# A nanobody on the loops of a bacterial acetyltransferase

The surface covered by this nanobody, on a bacterial acetyltransferase, is made of loops. Glycine-rich stretches leave backbone available for hydrogen bonds, a tryptophan, a phenylalanine and a methionine offer nonpolar surface, and charged residues lie along the edge. All structures and binding effects described here are model predictions, not experimental findings.

Target sequence: MRSANPGFFRWYLKTLRKLYKQAKIIHQIKRDNPTVNIEDDVLIISPKNLVLGKNVVIQKGTILHCGGKSWSNYGGKITIGDNCEIGPYCVIYGAGEVEMKSGSGIAMGVRLLSQEIDAPRVWREGRSLSTSKLPLRFAKVVLEEGVWVGANAIILPGVTIGKGGGVAPGAIVHKDVPAFKMALAPPARIIRSTPPEHEEERL

Starting nanobody: QVQLVESGGGLVQAGGSLRLSCAASGFTSSNFNSYWYRQAPGKEREWVAAILVKLGSTEYADSVKGRFTISRDNAKNTVYLQMNSLKPEDTAVYYCYVASRSGYWGQGTQVTVSA

Folding the sequences together gives this model.
């Protein structure tokens, strides 16, 4: 086998091409949406399926996945209304559609997931664990007007968060949240480092 | 450390007014939705009013519309609930909530409206 390093140069050129394509996508979106602020390292997949309102902020490292080949054959949609804010390092999977209505926002590290592997169906049918052949479930996620989703929360497929509703940091939400209601997460529990029987035995 | 401290409750006759305050400390609350909730004895906590920051609106439960006003003073990092034309059914412990917190409720402030 050849030990020459033309593979590095070809890899470097492919890498530059990928960066160029993503930069072109972001540039076109900013031209078409002059009030939108998109920070560094935002990744947008299938941008033709993305709809942006006015004064939207999308912070660093966020992934807007509007539909990919393997799960939805490029089908999907992400709609972000006016004055929405998306914190850094969020992931929005839009193959089952995701809508953030006006004035809604998500904090850092939030997952809005409109797609999942249909695990109950896998267990019933005894299918292979290969992800390329597993049954999939798609269901729309909706954040109504004025909703706020706290850091690192996970919104599962089919969930609607009603107007003015909220989601506490770290919550995993699998049911609708009514308007002006809050979905809470369990707080961390502080436990003893020494079993209680040691304290009693010492005397 | 983040704290929310409610104050301004008390005993008032029907038709009277009170102004509740919710002072936030340990964070700047102006970027987050702010809410008032109340809980009467033996009942579930219910929503009363909200400031929805990014939507740019104030919202009220039907039972208090026209009588209650939610507001904020950014310099004092404080949210207010002005309660006018008070009724005996407004008797409850009032709690504020700012959406930057994981389910934290202050200790609340008692409002009692006598006939």
């Amino acid at each position: 086998m050849r030990s020459a390093n033309p593979g590095f140069f070809r890899w470097y050129l492919k890498t530059l091409r990928k960066l160029y394509k993503q930069a072109k996508i972001i540039h076109q979106i900013k031209r078409d949406n002059p009030t939108v602020n998109i920070e560094d390292d935002v990744l947008i997949i299938s941008p033709k399926n993305l709809v942006l309102g006015k004064n939207v902020v999308i912070q660093k490292g966020t992934i807007l996945h509007c539909g990919g080949k393997s799960w939805s054959n490029y089908g999907g949609k992400i709609t972000i209304g006016d004055n929405c804010e998306i914190g850094p390092y969020c992931v929005i999977y839009g193959a089952g559609e995701v809508e953030m209505k006006s004035g809604s926002g998500i904090a850092m590290g939030v997952r809005l997931l409109s797609q999942e592997i249909d695990a109950p169906r896998v267990w019933r049918e005894g299918r292979s664990l290969s992800t390329s052949k597993l049954p999939l479930r798609f269901a729309k996620v909706v954040l109504e007007e004025g909703v706020w989703v706290g850091a690192n929360a996970i919104i599962l497929p089919g969930v609607t968060i009603g107007k003015g509703g909220g989601v506490a940091p770290g919550a995993i939400v699998h049911k609708d949240v009514p308007a002006f209601k809050m979905a809470l997460a369990p707080p961390a529990r502080i436990i003893r480092s020494t079993p209680p029987e040691h304290e009693e035995e010492r005397l | 450390q983040v704290q929310l401290v409610e104050s301004g409750g008390g005993l008032v006759q029907a038709g009277g007014s009170l102004r509740l305050s919710c002072a936030a400390s340990g964070f700047t609350s102006s970027n987050f939705n702010s809410y008032w909730y109340r809980q009467a004895p033996g009942k579930e906590r219910e929503w009363v009013a909200a400031i929805l920051v990014k939507l740019g609106s104030t919202e009220y439960a039907d039972s208090v519309k026209g009588r209650f006003t939610i507001s904020r003073d950014n310099a004092k990092n404080t949210v207010y609930l002005q309660m006018n034309s008070l009724k005996p059914e407004d008797t409850a412990v009032y709690y504020c909530y700012v959406a930057s917190r994981s389910g934290y409720w202050g200790q609340g402030t008692q409002v009692t409206v006598s006939a």

Residues are numbered sequentially along each chain, without an antibody numbering scheme. Each variant was built on the best design so far, the incumbent, and compared with it. Mutations always refer to the nanobody.

## CDR1, CDR2 and the glycine-rich loops

The first variant was Leu52Arg/Leu55Ser. In CDR2, Leu52 rested against the target's Gly164 and Phe180, and Leu55 against its Ser102 and Glu145. Following these mutations, the nanobody was predicted to bind much less tightly. No reliable binding pose emerged, perhaps because polar groups suited these snug contacts poorly.

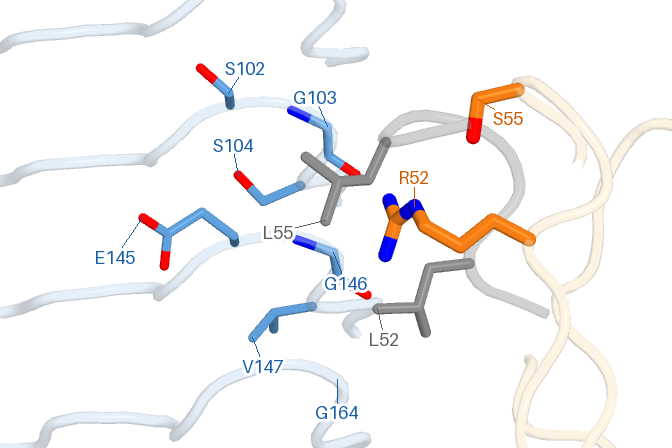
Leu52Arg/Leu55Ser laid onto the earlier pose near target Ser102, Glu145 and Gly164, with old side chains gray, new ones orange and target residues blue. In every panel, a dashed line is a polar contact in that particular model; only those that persist from model to model count as bonds in the text.

In Phe32Leu/Asn33Phe/Glu59Asp, Phe32 had no consistent contact, Asn33 hydrogen-bonded to the backbone of target Gly146, and Glu59 formed a salt bridge with target Lys163 while leaning on Phe180. Binding was expected to fall sharply, and the complex was left uncertain. Phenylalanine cannot supply asparagine's hydrogen bond, and aspartate has less reach than glutamate, so either could have contributed.

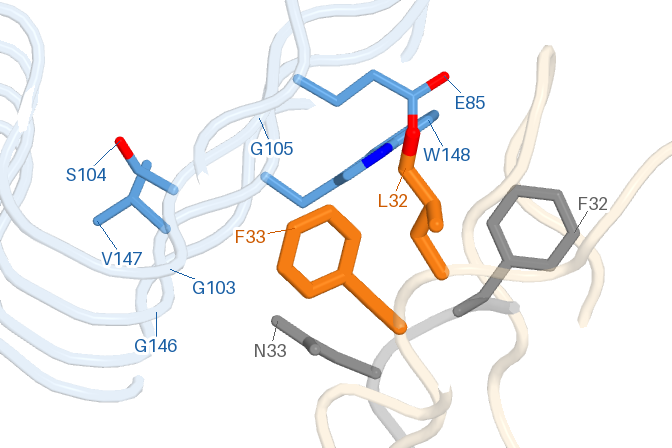
Asn33Phe and Phe32Leu near target Glu85, Gly146 and Trp148.

Next came Tyr35Trp/Leu52Val/Ser102Glu. Tyr35 hydrogen-bonded to the target's Gly164 backbone and lay against Met182, Leu52 covered Gly164 and Phe180, and the nanobody's Ser102 grazed target Pro169. The variant showed greatly reduced predicted binding, with no dependable pose. Replacing the tyrosine hydroxyl with a bulkier ring system was one plausible cause.

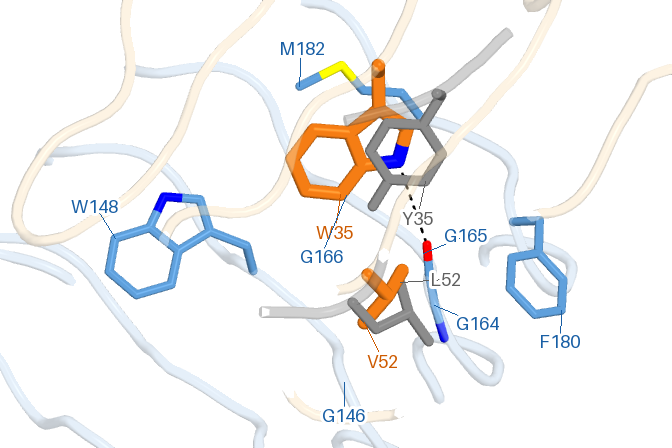
Tyr35Trp and Leu52Val near target Gly164, Phe180 and Met182.

Tyr35Ser/Lys54Ile/Leu55Gln changed the same tyrosine, the leucine beside target Ser102 and Glu145, and Lys54, which paired with target Glu85 and touched Gly103. Its affinity was estimated to be far below the incumbent's. The model could not place it with confidence. Serine was probably too short to do tyrosine's job, though the CDR2 mutations may also have mattered.

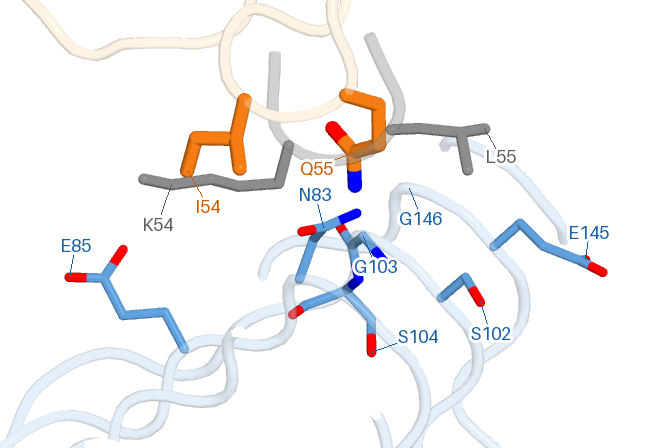
Leu55Gln and Lys54Ile laid onto the earlier pose near target Glu85, Ser102 and Glu145.

Leu55Asn changed only the leucine lying against target Ser102 and Glu145. Following this mutation, much weaker binding was predicted, without a credible pose. Asparagine is close to leucine in size, which suggested that the trouble was its polarity: an amide is costly to shield from water unless it finds hydrogen-bond partners.

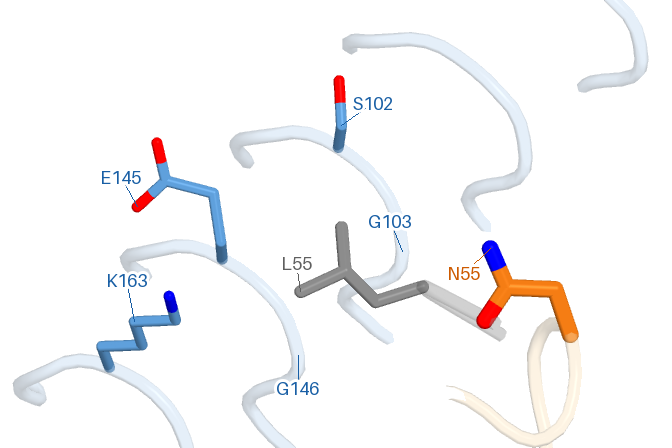
Leu55Asn laid onto the earlier pose near target Ser102, Gly103 and Glu145.

Asn33Leu/Tyr35Asp/Glu59Ile replaced the residues that bonded to the target's Gly146 backbone, Gly164 backbone and Lys163, respectively. Binding was expected to drop steeply, and no convincing complex formed. None of the replacements seemed able to reproduce the original polar interaction, but their separate costs were unknown.

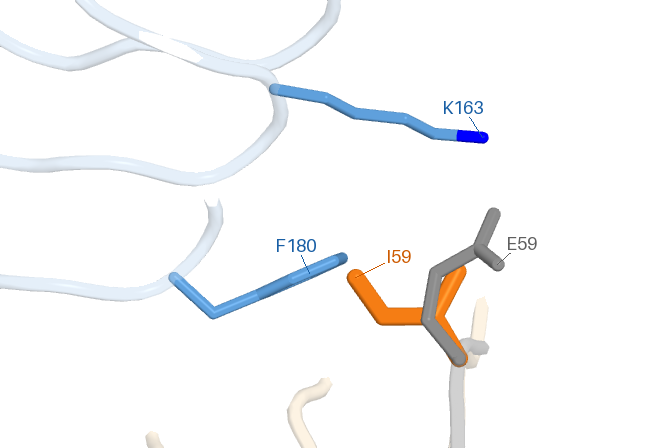
Glu59Ile laid onto the earlier pose beside target Lys163 and Phe180.

## The Glu145 edge and the Met182 patch

Leu55Ala shortened the side chain that met target Ser102 and Glu145. The variant showed essentially unchanged predicted binding and was not kept. Ala55 only brushed target Ser102, Gly103 and Gly146, while Tyr35 gained contact with Phe180, and Leu52 and Glu59 settled against Lys163. Leucine's bulk thus appeared dispensable when the replacement stayed nonpolar.

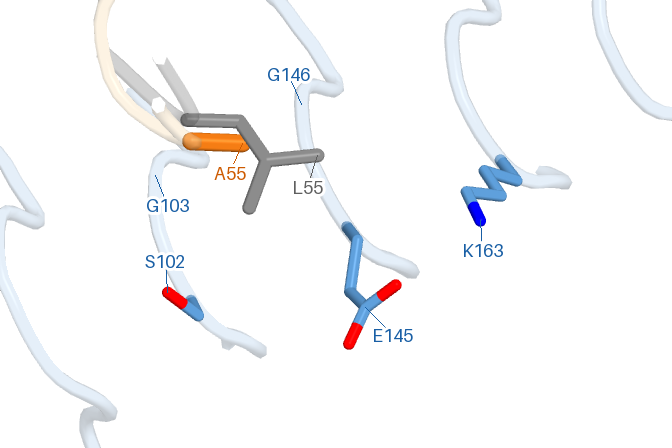
Leu55Ala near target Ser102, Gly103 and Gly146.

Asn33Ser/Leu55Pro/Tyr97Ser altered the hydrogen-bond partner of target Gly146, the leucine by Glu145, and a CDR3 tyrosine resting on target Met182. Its estimated affinity was much lower than the incumbent's, and its pose was unresolved. Proline may have distorted CDR2, or the serines may have been too short to reach the target.

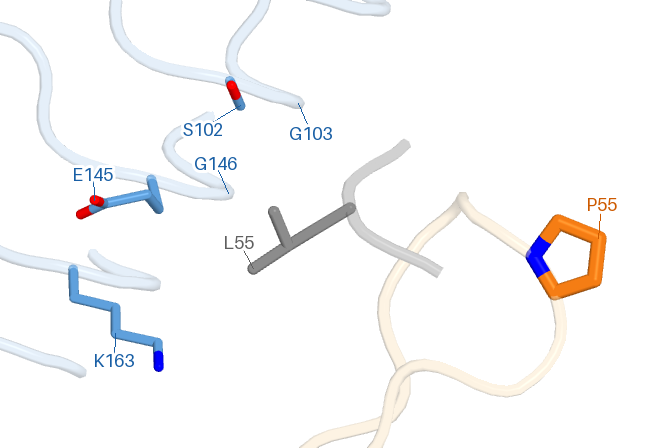
Leu55Pro laid onto the earlier pose near target Ser102 and Glu145.

Tyr97Glu swapped the ring on target Met182 for an acidic side chain. Following this mutation, the nanobody was predicted to bind about as tightly as the incumbent, which stayed in place. Glu97 scarcely reached Met182, but Tyr35 packed onto target Gly164 and the nanobody's Ser102 onto target Ala168. The ring seemed to contribute little that small adjustments elsewhere could not replace.

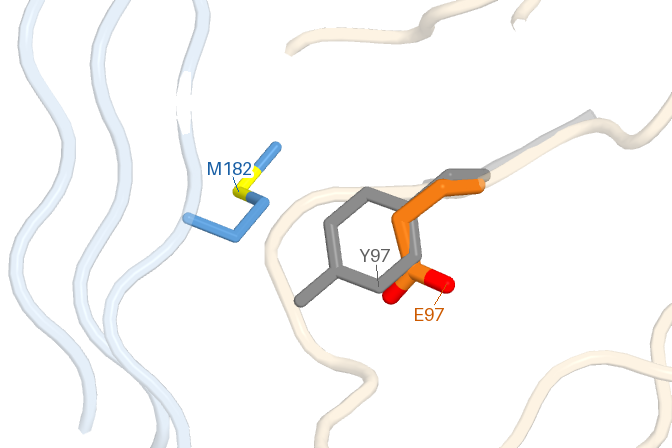
Tyr97Glu beside target Met182.

Tyr35His/Glu59Thr changed the tyrosine spanning target Gly164 and Met182 and the glutamate paired with Lys163. Binding was expected to decrease greatly, with no trustworthy pose. Both replacements can form hydrogen bonds, but both are shorter and threonine lacks the charge, so polarity alone was apparently not enough.

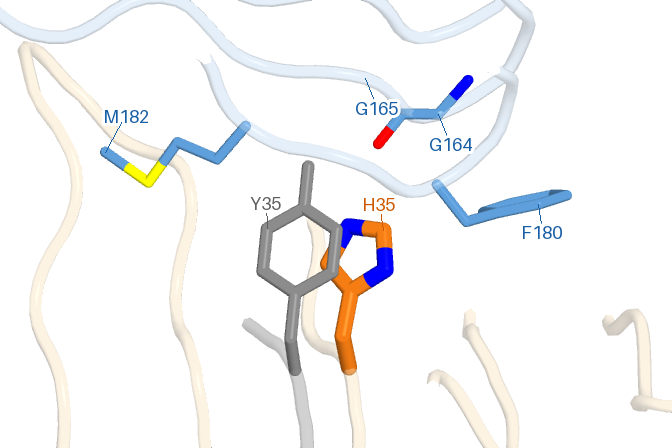
Tyr35His near target Gly164, Phe180 and Met182.

Phe32Tyr/Leu55Gly combined a CDR1 position that had no steady contact with the one touching target Ser102 and Glu145. The variant showed far weaker predicted binding and could not be placed reliably. Glycine may have loosened CDR2 in a way alanine did not, although an effect of Tyr32 could not be excluded.

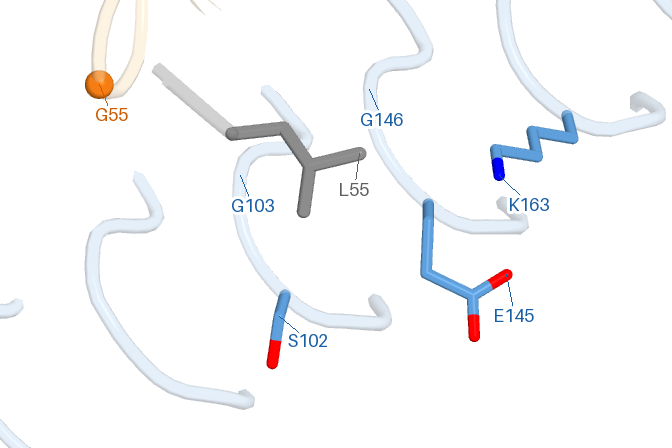
Leu55Gly laid onto the earlier pose near target Ser102, Gly103 and Glu145.

Leu55Thr/Arg101Val changed that leucine again, along with a CDR3 arginine that skimmed target Pro169. Its affinity was estimated to be lower than the incumbent's. A pose survived, with Thr55 lightly touching target Ser102, Gly103 and Gly146, and Val101 just reaching Ala151 and Pro169. Alanine had made similar contacts without penalty, so threonine's hydroxyl or branching, or the loss of arginine, may have been responsible.

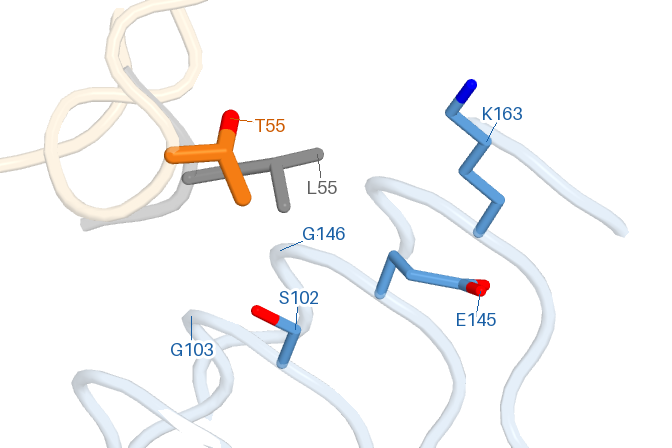
Leu55Thr near target Ser102, Gly103 and Gly146.

## Lys163, Gly146 and Trp148

Glu59Tyr/Tyr97Phe replaced the partner of target Lys163 and removed the hydroxyl from the ring on Met182. Following these mutations, much looser binding was predicted, and no firm pose was found. Since position 97 had tolerated even glutamate, the change at 59, which removed the salt bridge, was the likelier cause.

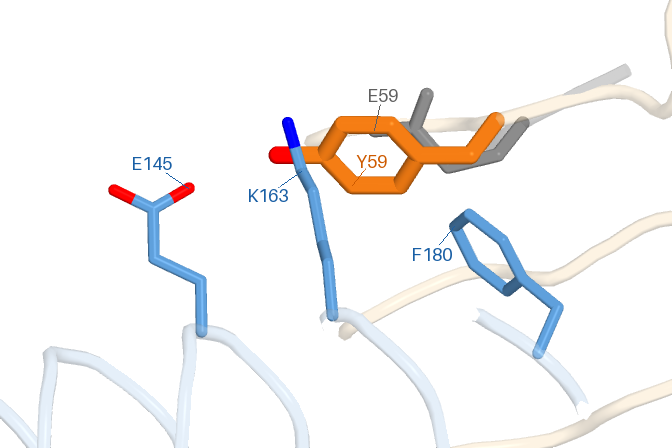
Glu59Tyr near target Glu145, Lys163 and Phe180.

Asn33Ser changed only the residue hydrogen-bonded to the target's Gly146 backbone. Binding was expected to decline sharply, and the pose became uncertain. Serine probably could not span the distance that the amide did. This mutation could by itself have accounted for the result with Asn33Ser/Leu55Pro/Tyr97Ser.

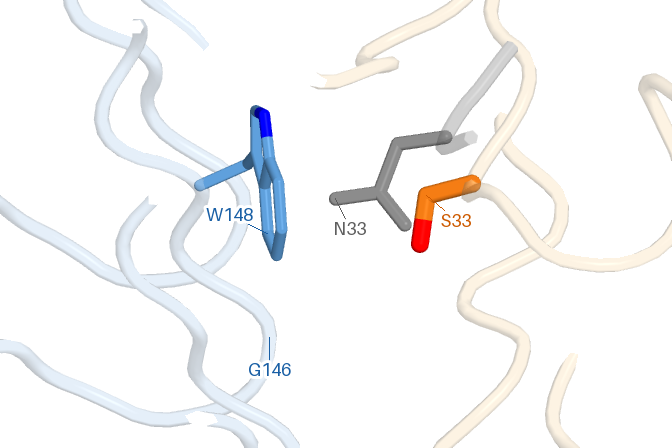
Asn33Ser beside target Gly146 and Trp148.

Lys54Asn/Ala99Met altered the lysine that met target Glu85 and Gly103, and a small CDR3 residue against target Trp148. The variant showed improved predicted binding and became the incumbent. Asn54 kept the Gly103 contact without the salt bridge, and Met99 packed on Trp148. Leu52 also gained contact with target Lys163, and Arg101 with Ala107. Methionine's long, flexible side chain may have filled the space beside the tryptophan better, though neither mutation was tested alone.

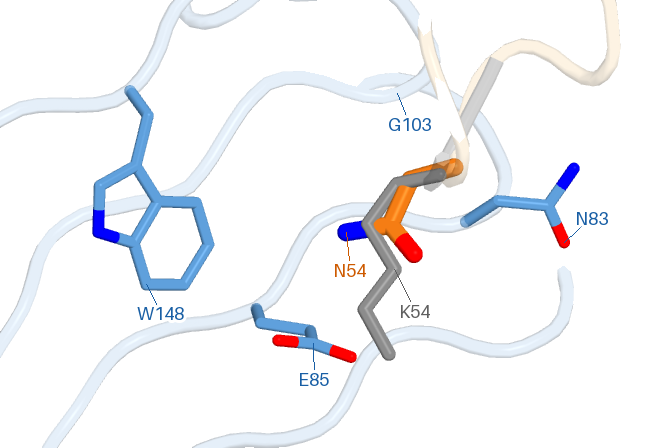
Lys54Asn near target Asn83, Glu85 and Gly103.

## CDR3, CDR1 and the surface around Trp148

Phe32Ser/Ser100Gly/Gly103Met was built on that new incumbent. The nanobody's Phe32 and Gly103 had no steady contacts, and Ser100 only grazed target Trp148. The variant's affinity was estimated to be higher, and all three mutations were carried forward.

Met103 lay across target Ala168, Met182 and Leu184, the Gly100 backbone hydrogen-bonded to Trp148, and Ser32 made no lasting contact. Leu52 lost its contact with target Lys163, while Arg101 lost Ala107 and a backbone hydrogen bond to Ala151. Covering more nonpolar surface plausibly outweighed those losses, but the credit belonged to the set.

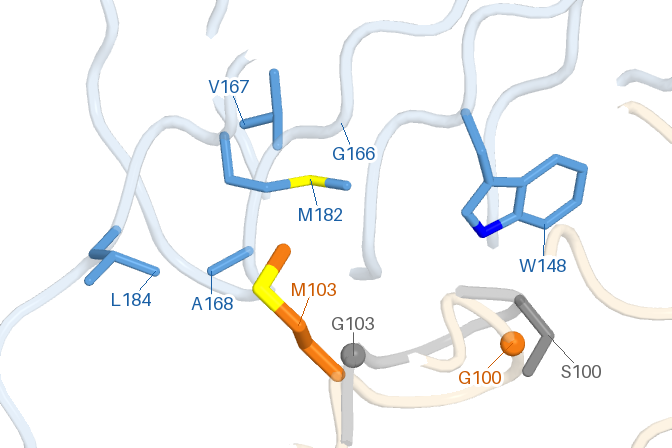
Gly103Met and Ser100Gly near target Trp148, Ala168, Met182 and Leu184.

Thr28Ile changed a CDR1 residue with no regular target contact. Following this mutation, the nanobody was predicted to bind more tightly, and the variant became the incumbent. Ile28 also stayed clear of the target, so its own contacts did not explain the gain. Asn31, however, formed hydrogen bonds to target Glu85 and, through its backbone, to Trp148. Leu52 regained Lys163, and Gly100 lost its bond to Trp148. A shift in the shape of CDR1 was a possible cause.

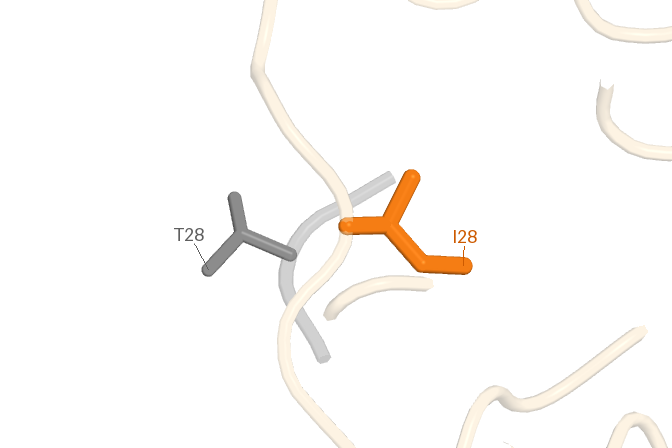
Thr28Ile, with no target residue close enough to be drawn.

Ser30Asp/Asn54Lys/Gly100Ser changed Ser30, which had no steady contact, and reverted Asn54, against target Gly103, and Gly100, lightly touching target Trp148, Val149 and Gly150. Binding was expected to decrease, so the incumbent stood. Lys54 restored the Glu85 salt bridge, Ser100 kept the same faint contacts, and Asp30 stayed off the target. Asn31 lost its backbone bond to Trp148, and Met99 lost contact with target Met182. The salt bridge apparently could not offset the other changes.

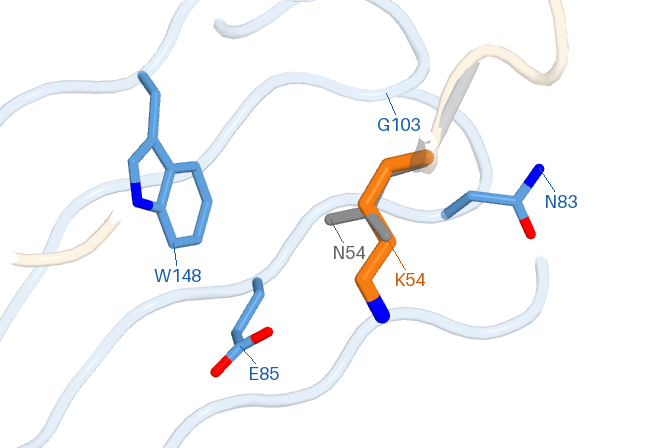
Asn54Lys near target Glu85, Gly103 and Trp148.

## What this target wants

The best design was Thr28Ile/Phe32Ser/Lys54Asn/Ala99Met/Ser100Gly/Gly103Met. It was predicted to bind far better than the starting nanobody, with a confidently modelled interface.

Final nanobody: QVQLVESGGGLVQAGGSLRLSCAASGFISSNSNSYWYRQAPGKEREWVAAILVNLGSTEYADSVKGRFTISRDNAKNTVYLQMNSLKPEDTAVYYCYVMGRSMYWGQGTQVTVSA

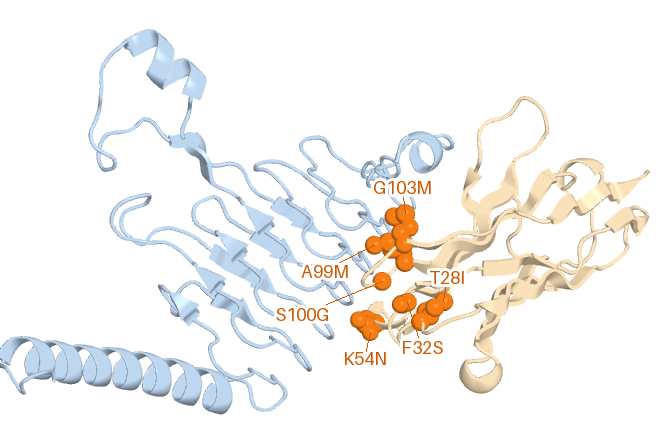
The final complex, with the target pale blue, the nanobody pale orange and side chains that differ from the start as orange spheres.

The predictions favored polar side chains with the right reach: Asn33 to the target's Gly146 backbone, Tyr35 to its Gly164 backbone and Glu59 to Lys163. Every variant that replaced one of them fared much worse, although only Asn33 was changed alone. Asn31 added bonds to target Glu85 and Trp148, and Arg101 again met Ala107 and Ala151 in the final model.

They also favored broad nonpolar coverage. Trp47, Ala50 and Leu52 gathered on target Phe180, whose backbone bonded to Tyr37. In CDR3, Met99 covered target Trp148, Gly166, Val167 and Met182, while Met103 covered Val167, Ala168, Met182 and Leu184, the last shared with the nanobody's Trp105. Away from the interface, isoleucine was preferred to threonine at 28.

Position 55 accepted leucine or alanine, and neither the ring at 97 nor the salt bridge from 54 appeared essential. The predictions argued against asparagine at 55, and less directly against other polar residues, glycine or proline there. Above all, they disfavored shortening or replacing the side chains at 33, 35 and 59.